Point mutations in a minibinder against a Vicia replication protein A OB fold

The starting design is a 64-residue minibinder modelled with three helices and an N-terminal loop lying against its target, the replication protein A 70 kDa DNA-binding subunit B/D first OB fold domain-containing protein from Vicia. The target sequence may be just one domain of that protein.

Target: MASVRCDYVTEITPAKESWDVVVQVIRLWFVSNMNSKQKYYVMEMVLMGEKGDNIQASVKKNLLSRFDNKIREGIVYNFKYFGVAANTGVYRTIKHQFKLNLQNPTVVTEVGAD

Starting design: DYPTFKEKIAKMTKKEFDEFMENMRKESLESTKEFGFSKEQTEEVMKAFNEEYEESLRNWEKAQ

Folding the sequences together gives this model.
């Protein structure tokens, strides 16, 4: 019986919300919204897939408290059930057409942790 | 100057913590319905959330 494989980063599109990828968090940083009446933060990431391709990912302000202690730079994770949107992000050198948005049902598991 | 989740929950009463976590549970469940996840996918999402809840509760208890 063949084992089920995770999706490759190159396959990601907005067509569904049930993606399952293995990625390394290459960079992770927080951005404040300095131009609004209420200061808030967004967590931004650059992720690298199994084939070495990169994709940008974000965690919205209302979800930061779930993910800020769960995801660390340099670590490999399995990301599941995230959203996908057009890549209009800051890193213009990232070639992927889309970006990831972590969302309420998103599951993050460290690969190889026990 | 970003306040971490650990720092945020440490300041909560038990009632505030339970309400905060339960609201997030409800939003996660609603999202699975909105996206049309299968029963198995929904169970995976909610199991992962419940494990996160249990870990967060232990962290909250340590901070008291």
């Amino acid at each position: 019986m063949a084992s089920v494989r995770c999706d490759y980063v190159t396959e990601i599109t907005p067509a569904k919300e049930s993606w399952d990828v293995v990625v390394q968090v290459i960079r992770l940083w927080f951005v404040s919204n300095m131009n609004s009446k209420q200061k808030y933060y967004v967590m931004e990431m650059v992720l690298m897939g199994e084939k070495g391709d990169n994709i940008q990912a974000s965690v919205k302000k209302n979800l930061l408290s779930r993910f800020d202690n769960k995801i660390r730079e340099g670590i490999v994770y399995n990301f599941k059930y995230f959203g996908v949107a057009a890549n209009t992000g800051v890193y213009r050198t990232i070639k992927h057409q889309f970006k990831l948005n972590l969302q309420n049902p998103t599951v993050v598991t460290e690969v190889g942790a026990d | 100057d970003y306040p971490t989740f650990k720092e945020k929950i440490a300041k909560m009463t038990k009632k505030e913590f339970d309400e905060f976590m339960e609201n997030m549970r409800k939003e996660s469940l609603e999202s699975t319905k909105e996206f049309g996840f299968s029963k198995e996918q929904t169970e995976e999402v909610m199991k992962a959330f419940n494990e996160e809840y249990e870990e967060s509760l232990r962290n909250w208890e340590k901070a008291q």

Nothing here is measured: the structures are predictions, and each effect on binding reflects how a model judges the interface.

At the binder's N-terminal end, Tyr2 nestles among target Phe30, Tyr41, Leu64 and Asp68, and Phe5 rests on target Ser65. Helix 2 runs past target Arg66, Asn104 and Pro105. Helix 3 covers target Tyr81 and Val107, with salt bridges from binder Glu44 to target Lys80 and from binder Glu52 to target Arg66. Each mutation is made in the binder, on the best design so far, called the reference.

Thr4→Ser, in the N-terminal loop, leaves predicted binding about the same. Threonine grazes target Asp68 and Asn69, while serine, a methyl group smaller, grazes only Asp68. Binder Glu27 also loses its hydrogen bond to target Asn104, at no evident cost. The starting design remains the reference.

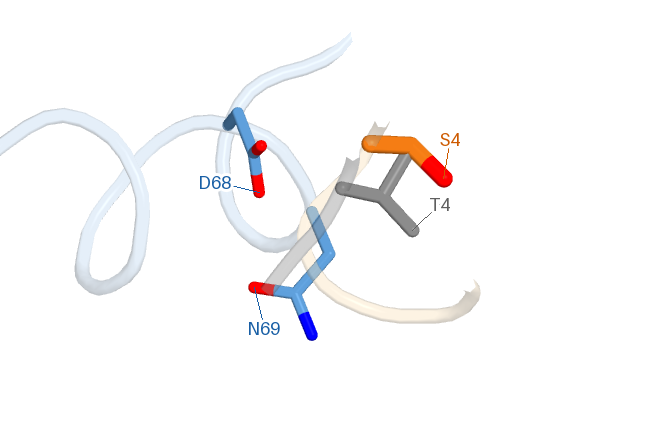
Thr4→Ser beside target Asp68 and Asn69, with the old side chain gray, the new one orange and target residues blue. Each close-up shows one of several predicted models, with close polar atoms joined by dashes; the text follows the consensus of the predictions, so the two can differ.

Ile9→Ser, in helix 1, outperforms the reference in silico by a wide margin. Neither side chain keeps up any contact with the target. Elsewhere, binder Ser31 settles against target Asn104 and binder Val45 against target Val107, while binder Met24 and Ser28 lose interactions with target Arg66, and binder Glu27 its hydrogen bond to Asn104. The helices may seat differently, but the contacts do not explain so large a gain. This mutant becomes the reference.

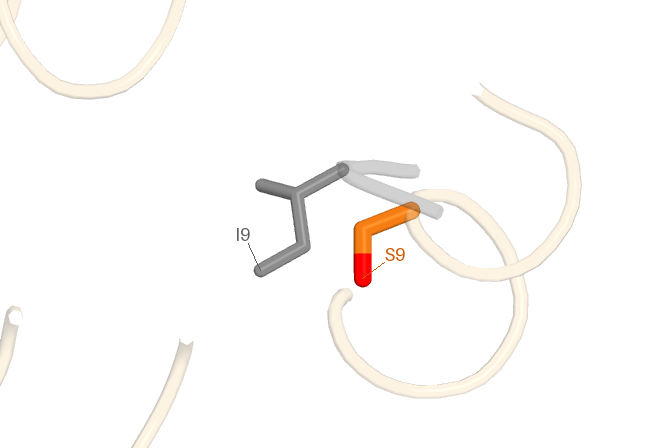
Ile9→Ser, with no target residue near enough to draw.

Phe35→Lys, in helix 2, is predicted to be roughly neutral and is not kept. The ring lies against target Gln103 and Pro105, whereas lysine retains only Pro105. Its long aliphatic stem may stand in adequately for the ring there.

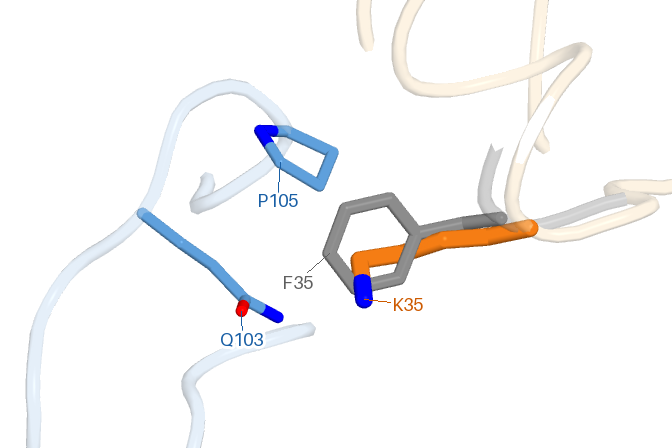
Phe35→Lys with target Gln103 and Pro105.

Phe37→Met, in the loop between helices 2 and 3, performs on a par with the reference in silico. Both side chains cover target Tyr81 and Pro105, suggesting that a flexible hydrophobic group serves as well as an aromatic one. Phe37 stays.

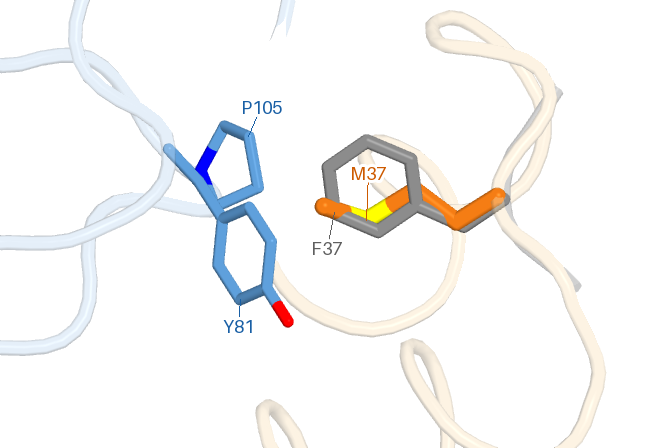
Phe37→Met with target Tyr81 and Pro105.

Glu27→Asp, in helix 2, makes little difference to predicted binding. Either acid only brushes target Asn104, so shortening the side chain probably has little to disturb. The reference is unchanged.

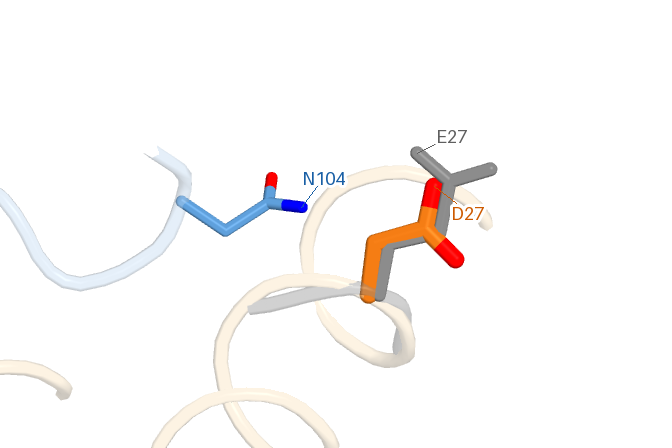
Glu27→Asp near target Asn104.

Tyr2→Met is predicted to impair binding severely. From the N-terminal loop, tyrosine fits against target Phe30, Tyr41, Leu64 and Asp68 and hydrogen-bonds to Asp68. Methionine reaches only target Phe30 and Tyr40, and the backbone hydrogen bond between binder Asp1 and target Tyr41 disappears too. New target contacts from binder Met24 and Ser28 do not compensate. The site seems to suit a broad ring with a polar tip, and methionine offers neither feature. Tyr2 is retained.

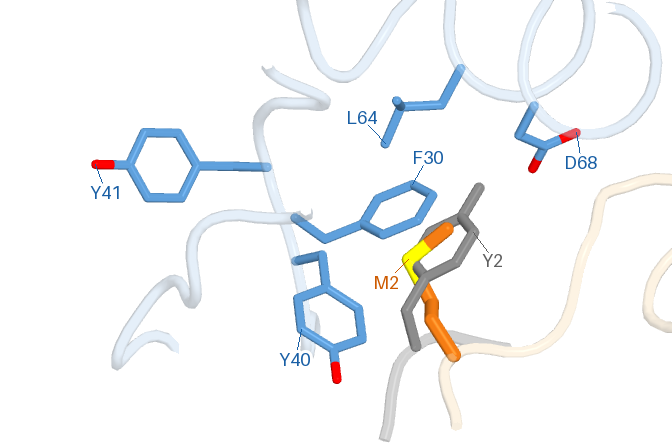
Tyr2→Met among target Phe30, Tyr40, Tyr41, Leu64 and Asp68.

With Phe35→Met, predicted binding holds about level and the reference stands. Methionine preserves the ring's contacts with target Gln103 and Pro105. Together with the lysine mutant, this suggests that a long side chain reaching Pro105 is enough at this helix 2 position.

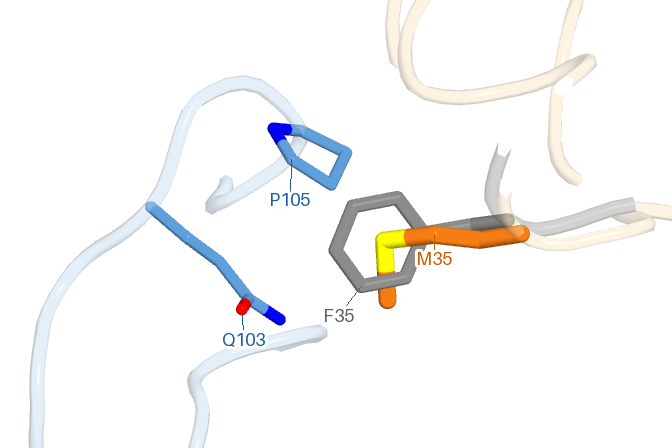
Phe35→Met with target Gln103 and Pro105.

Asp1→Trp, at the N-terminus, underperforms in silico and is dropped. The backbone hydrogen bond with target Tyr41 survives, but aspartate's additional hydrogen bond to that residue is lost. Binder Thr4 gains contacts with target Asp68 and Asn69 without making up the difference. The cost may come from the missing polar interaction or from the bulk of the indole.

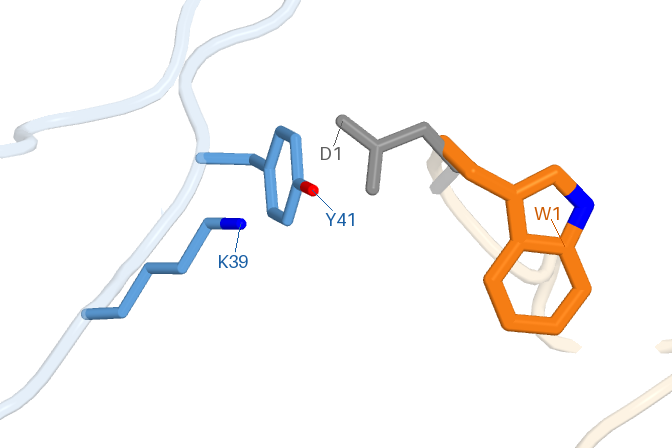
Asp1→Trp with target Lys39 and Tyr41.

Lys6→His, in helix 1, has no clear effect on predicted binding. The position's backbone hydrogen bond with target Asn69 is present with either residue, which may be why the swap matters little. Lys6 stays.

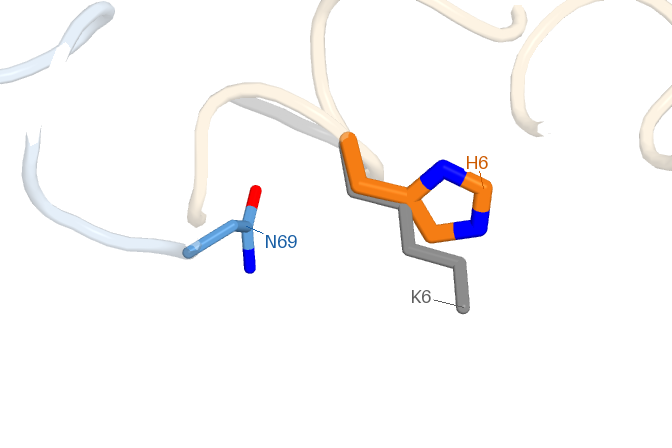
Lys6→His near target Asn69.

Ser31→Asn, in helix 2, underperforms the reference heavily in silico. Serine sits against target Asn104 and Pro105; asparagine keeps the Pro105 contact and hydrogen-bonds to Asn104. Helix 2 picks up other contacts, but in helix 3, binder Val45 leaves target Val107 and binder Glu52 loses a salt bridge to target Lys70. The larger side chain plausibly shifts the binder at the expense of helix 3. The mutation is discarded.

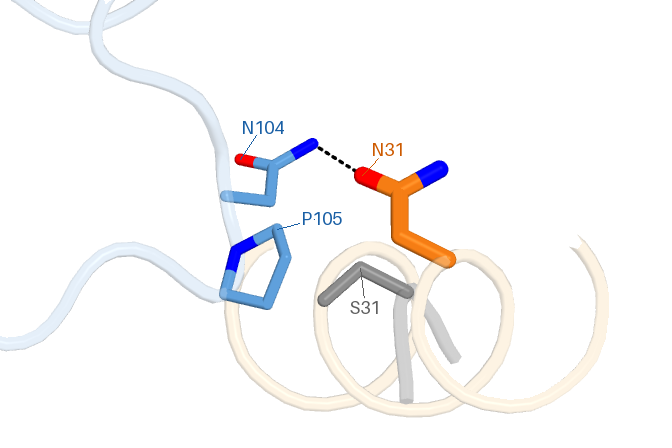
Ser31→Asn with target Asn104 and Pro105.

Gln41→Leu, in helix 3, is predicted to impair binding and is set aside. Both residues lean on target Tyr81, but nearby binder Glu44 no longer lies snugly against target Lys80. A polar amide may suit this partly charged neighbourhood better than a branched hydrocarbon.

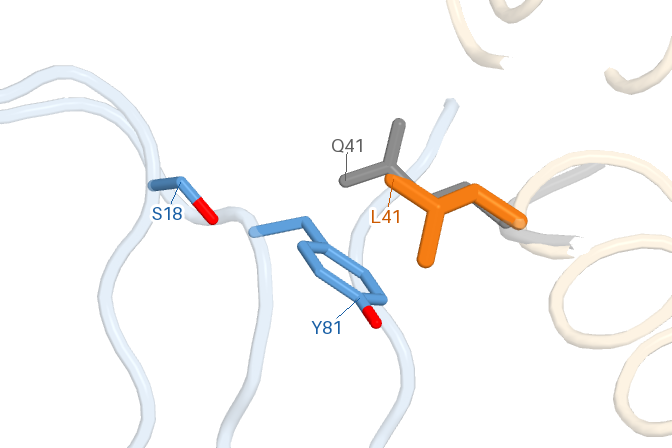
Gln41→Leu with target Ser18 and Tyr81.

Ser31→Leu underperforms in silico. Leucine still meets target Asn104 and Pro105, and helix 2 gains contacts, but binder Phe37 comes off Pro105 and binder Val45 off target Val107. Since a polar and a nonpolar replacement both do worse than serine, size is the likelier problem. Ser31 is kept.

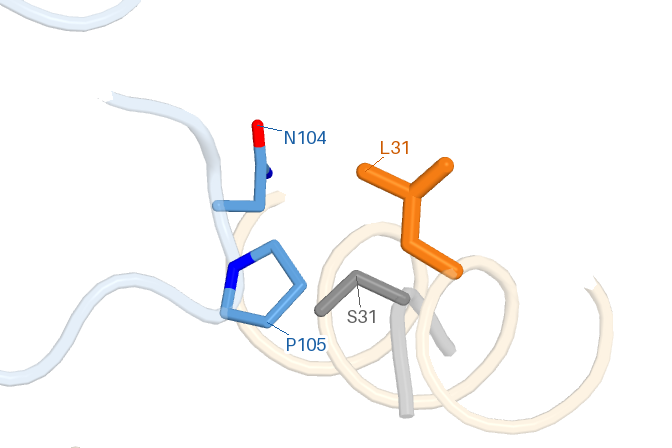
Ser31→Leu with target Asn104 and Pro105.

Glu52→Trp, in helix 3, is predicted to improve binding. Glutamate forms salt bridges with target Arg66 and Lys70. Tryptophan gives these up, lies against target Ser65 and Arg66, and hydrogen-bonds to the Ser65 backbone. Binder Pro3 and Met24 gain contact with target Tyr41 and Arg66 respectively, while binder Val45 leaves target Val107 and binder Phe49 eases away from Arg66. The indole's broad face and NH donor may be worth more than charge pairs that compete with water. This mutant, which also carries Ser9, becomes the reference.

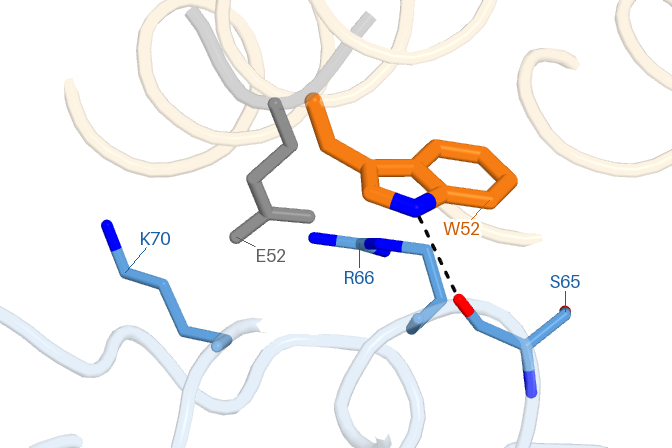
Glu52→Trp with target Ser65, Arg66 and Lys70.

Asp1→Gln roughly ties with the new reference in silico and is not adopted. In this background, aspartate makes only the backbone hydrogen bond with target Tyr41, and glutamine preserves it. The negative charge therefore looks dispensable, at least when the replacement is polar and moderate in size.

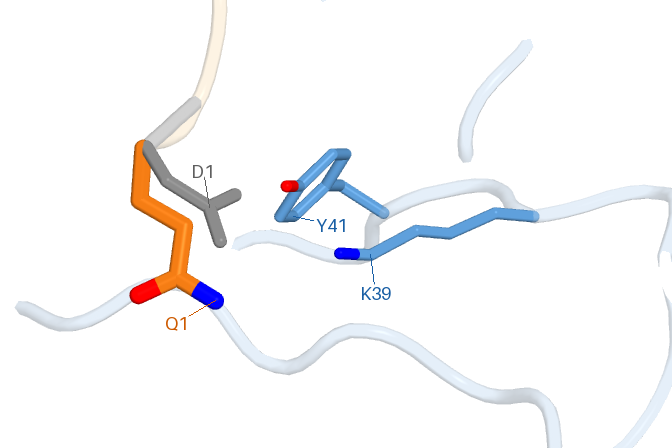
Asp1→Gln with target Lys39 and Tyr41.

Ser28→Val, in helix 2, leaves predicted binding essentially unchanged. Both residues only skim target Arg66 and Asn104. Binder Val45 regains target Val107 and binder Phe49 regains Arg66, but the restored contacts bring no clear advantage. Ser28 stays.

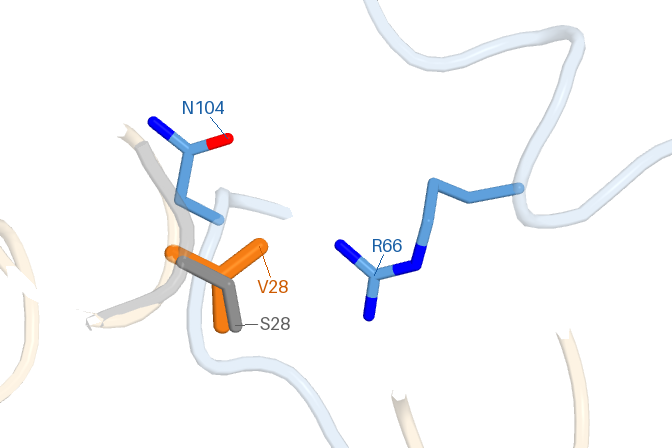
Ser28→Val near target Arg66 and Asn104.

Phe49→Ser, in helix 3, about matches the reference in silico and is not carried forward. The ring makes only glancing contact with target Arg66, and serine has no lasting contact with the target. With Trp52 present, this phenylalanine appears to add little to the interface.

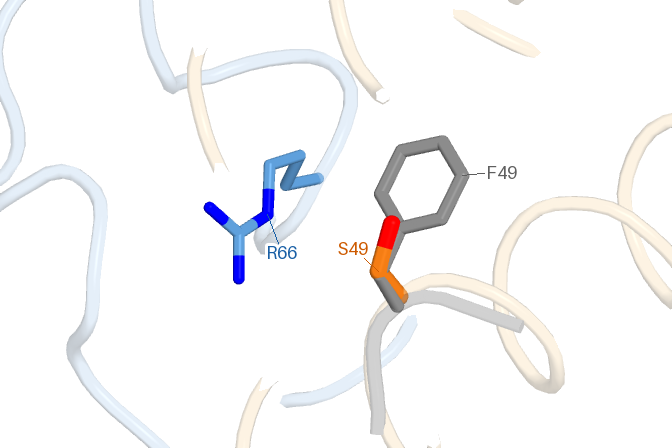
Phe49→Ser near target Arg66.

The best design overall combines Ile9→Ser and Glu52→Trp. It far outperforms the starting design in silico, and its interface is predicted with confidence.

Final design: DYPTFKEKSAKMTKKEFDEFMENMRKESLESTKEFGFSKEQTEEVMKAFNEWYEESLRNWEKAQ

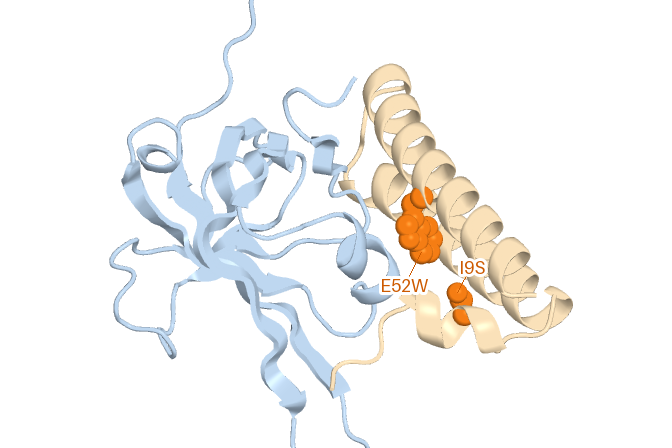
The whole final complex, with the target pale blue, the binder pale orange and the side chains from Ile9→Ser and Glu52→Trp as orange spheres.

Against this target, the predictions favor tyrosine at binder position 2, its ring among target Phe30, Tyr41 and Leu64 and its hydroxyl available to Asp68. They favor a small residue, serine, at position 31 against target Asn104 and Pro105, and tryptophan over glutamate at position 52 against target Ser65 and Arg66. Serine is strongly preferred to isoleucine at position 9, apparently through an indirect effect. Around target Tyr81 and Pro105, the modelled interface uses hydrophobic binder residues at 37 and 45, glutamine at 41, and Glu44 paired with target Lys80, though positions 44 and 45 are untested. Binder positions 4, 6, 27, 28, 35, 37 and 49 tolerate the replacements tried, without gain. The changes to avoid, by these predictions, are trading Tyr2 for methionine, enlarging Ser31, and placing tryptophan at position 1 or leucine at position 41.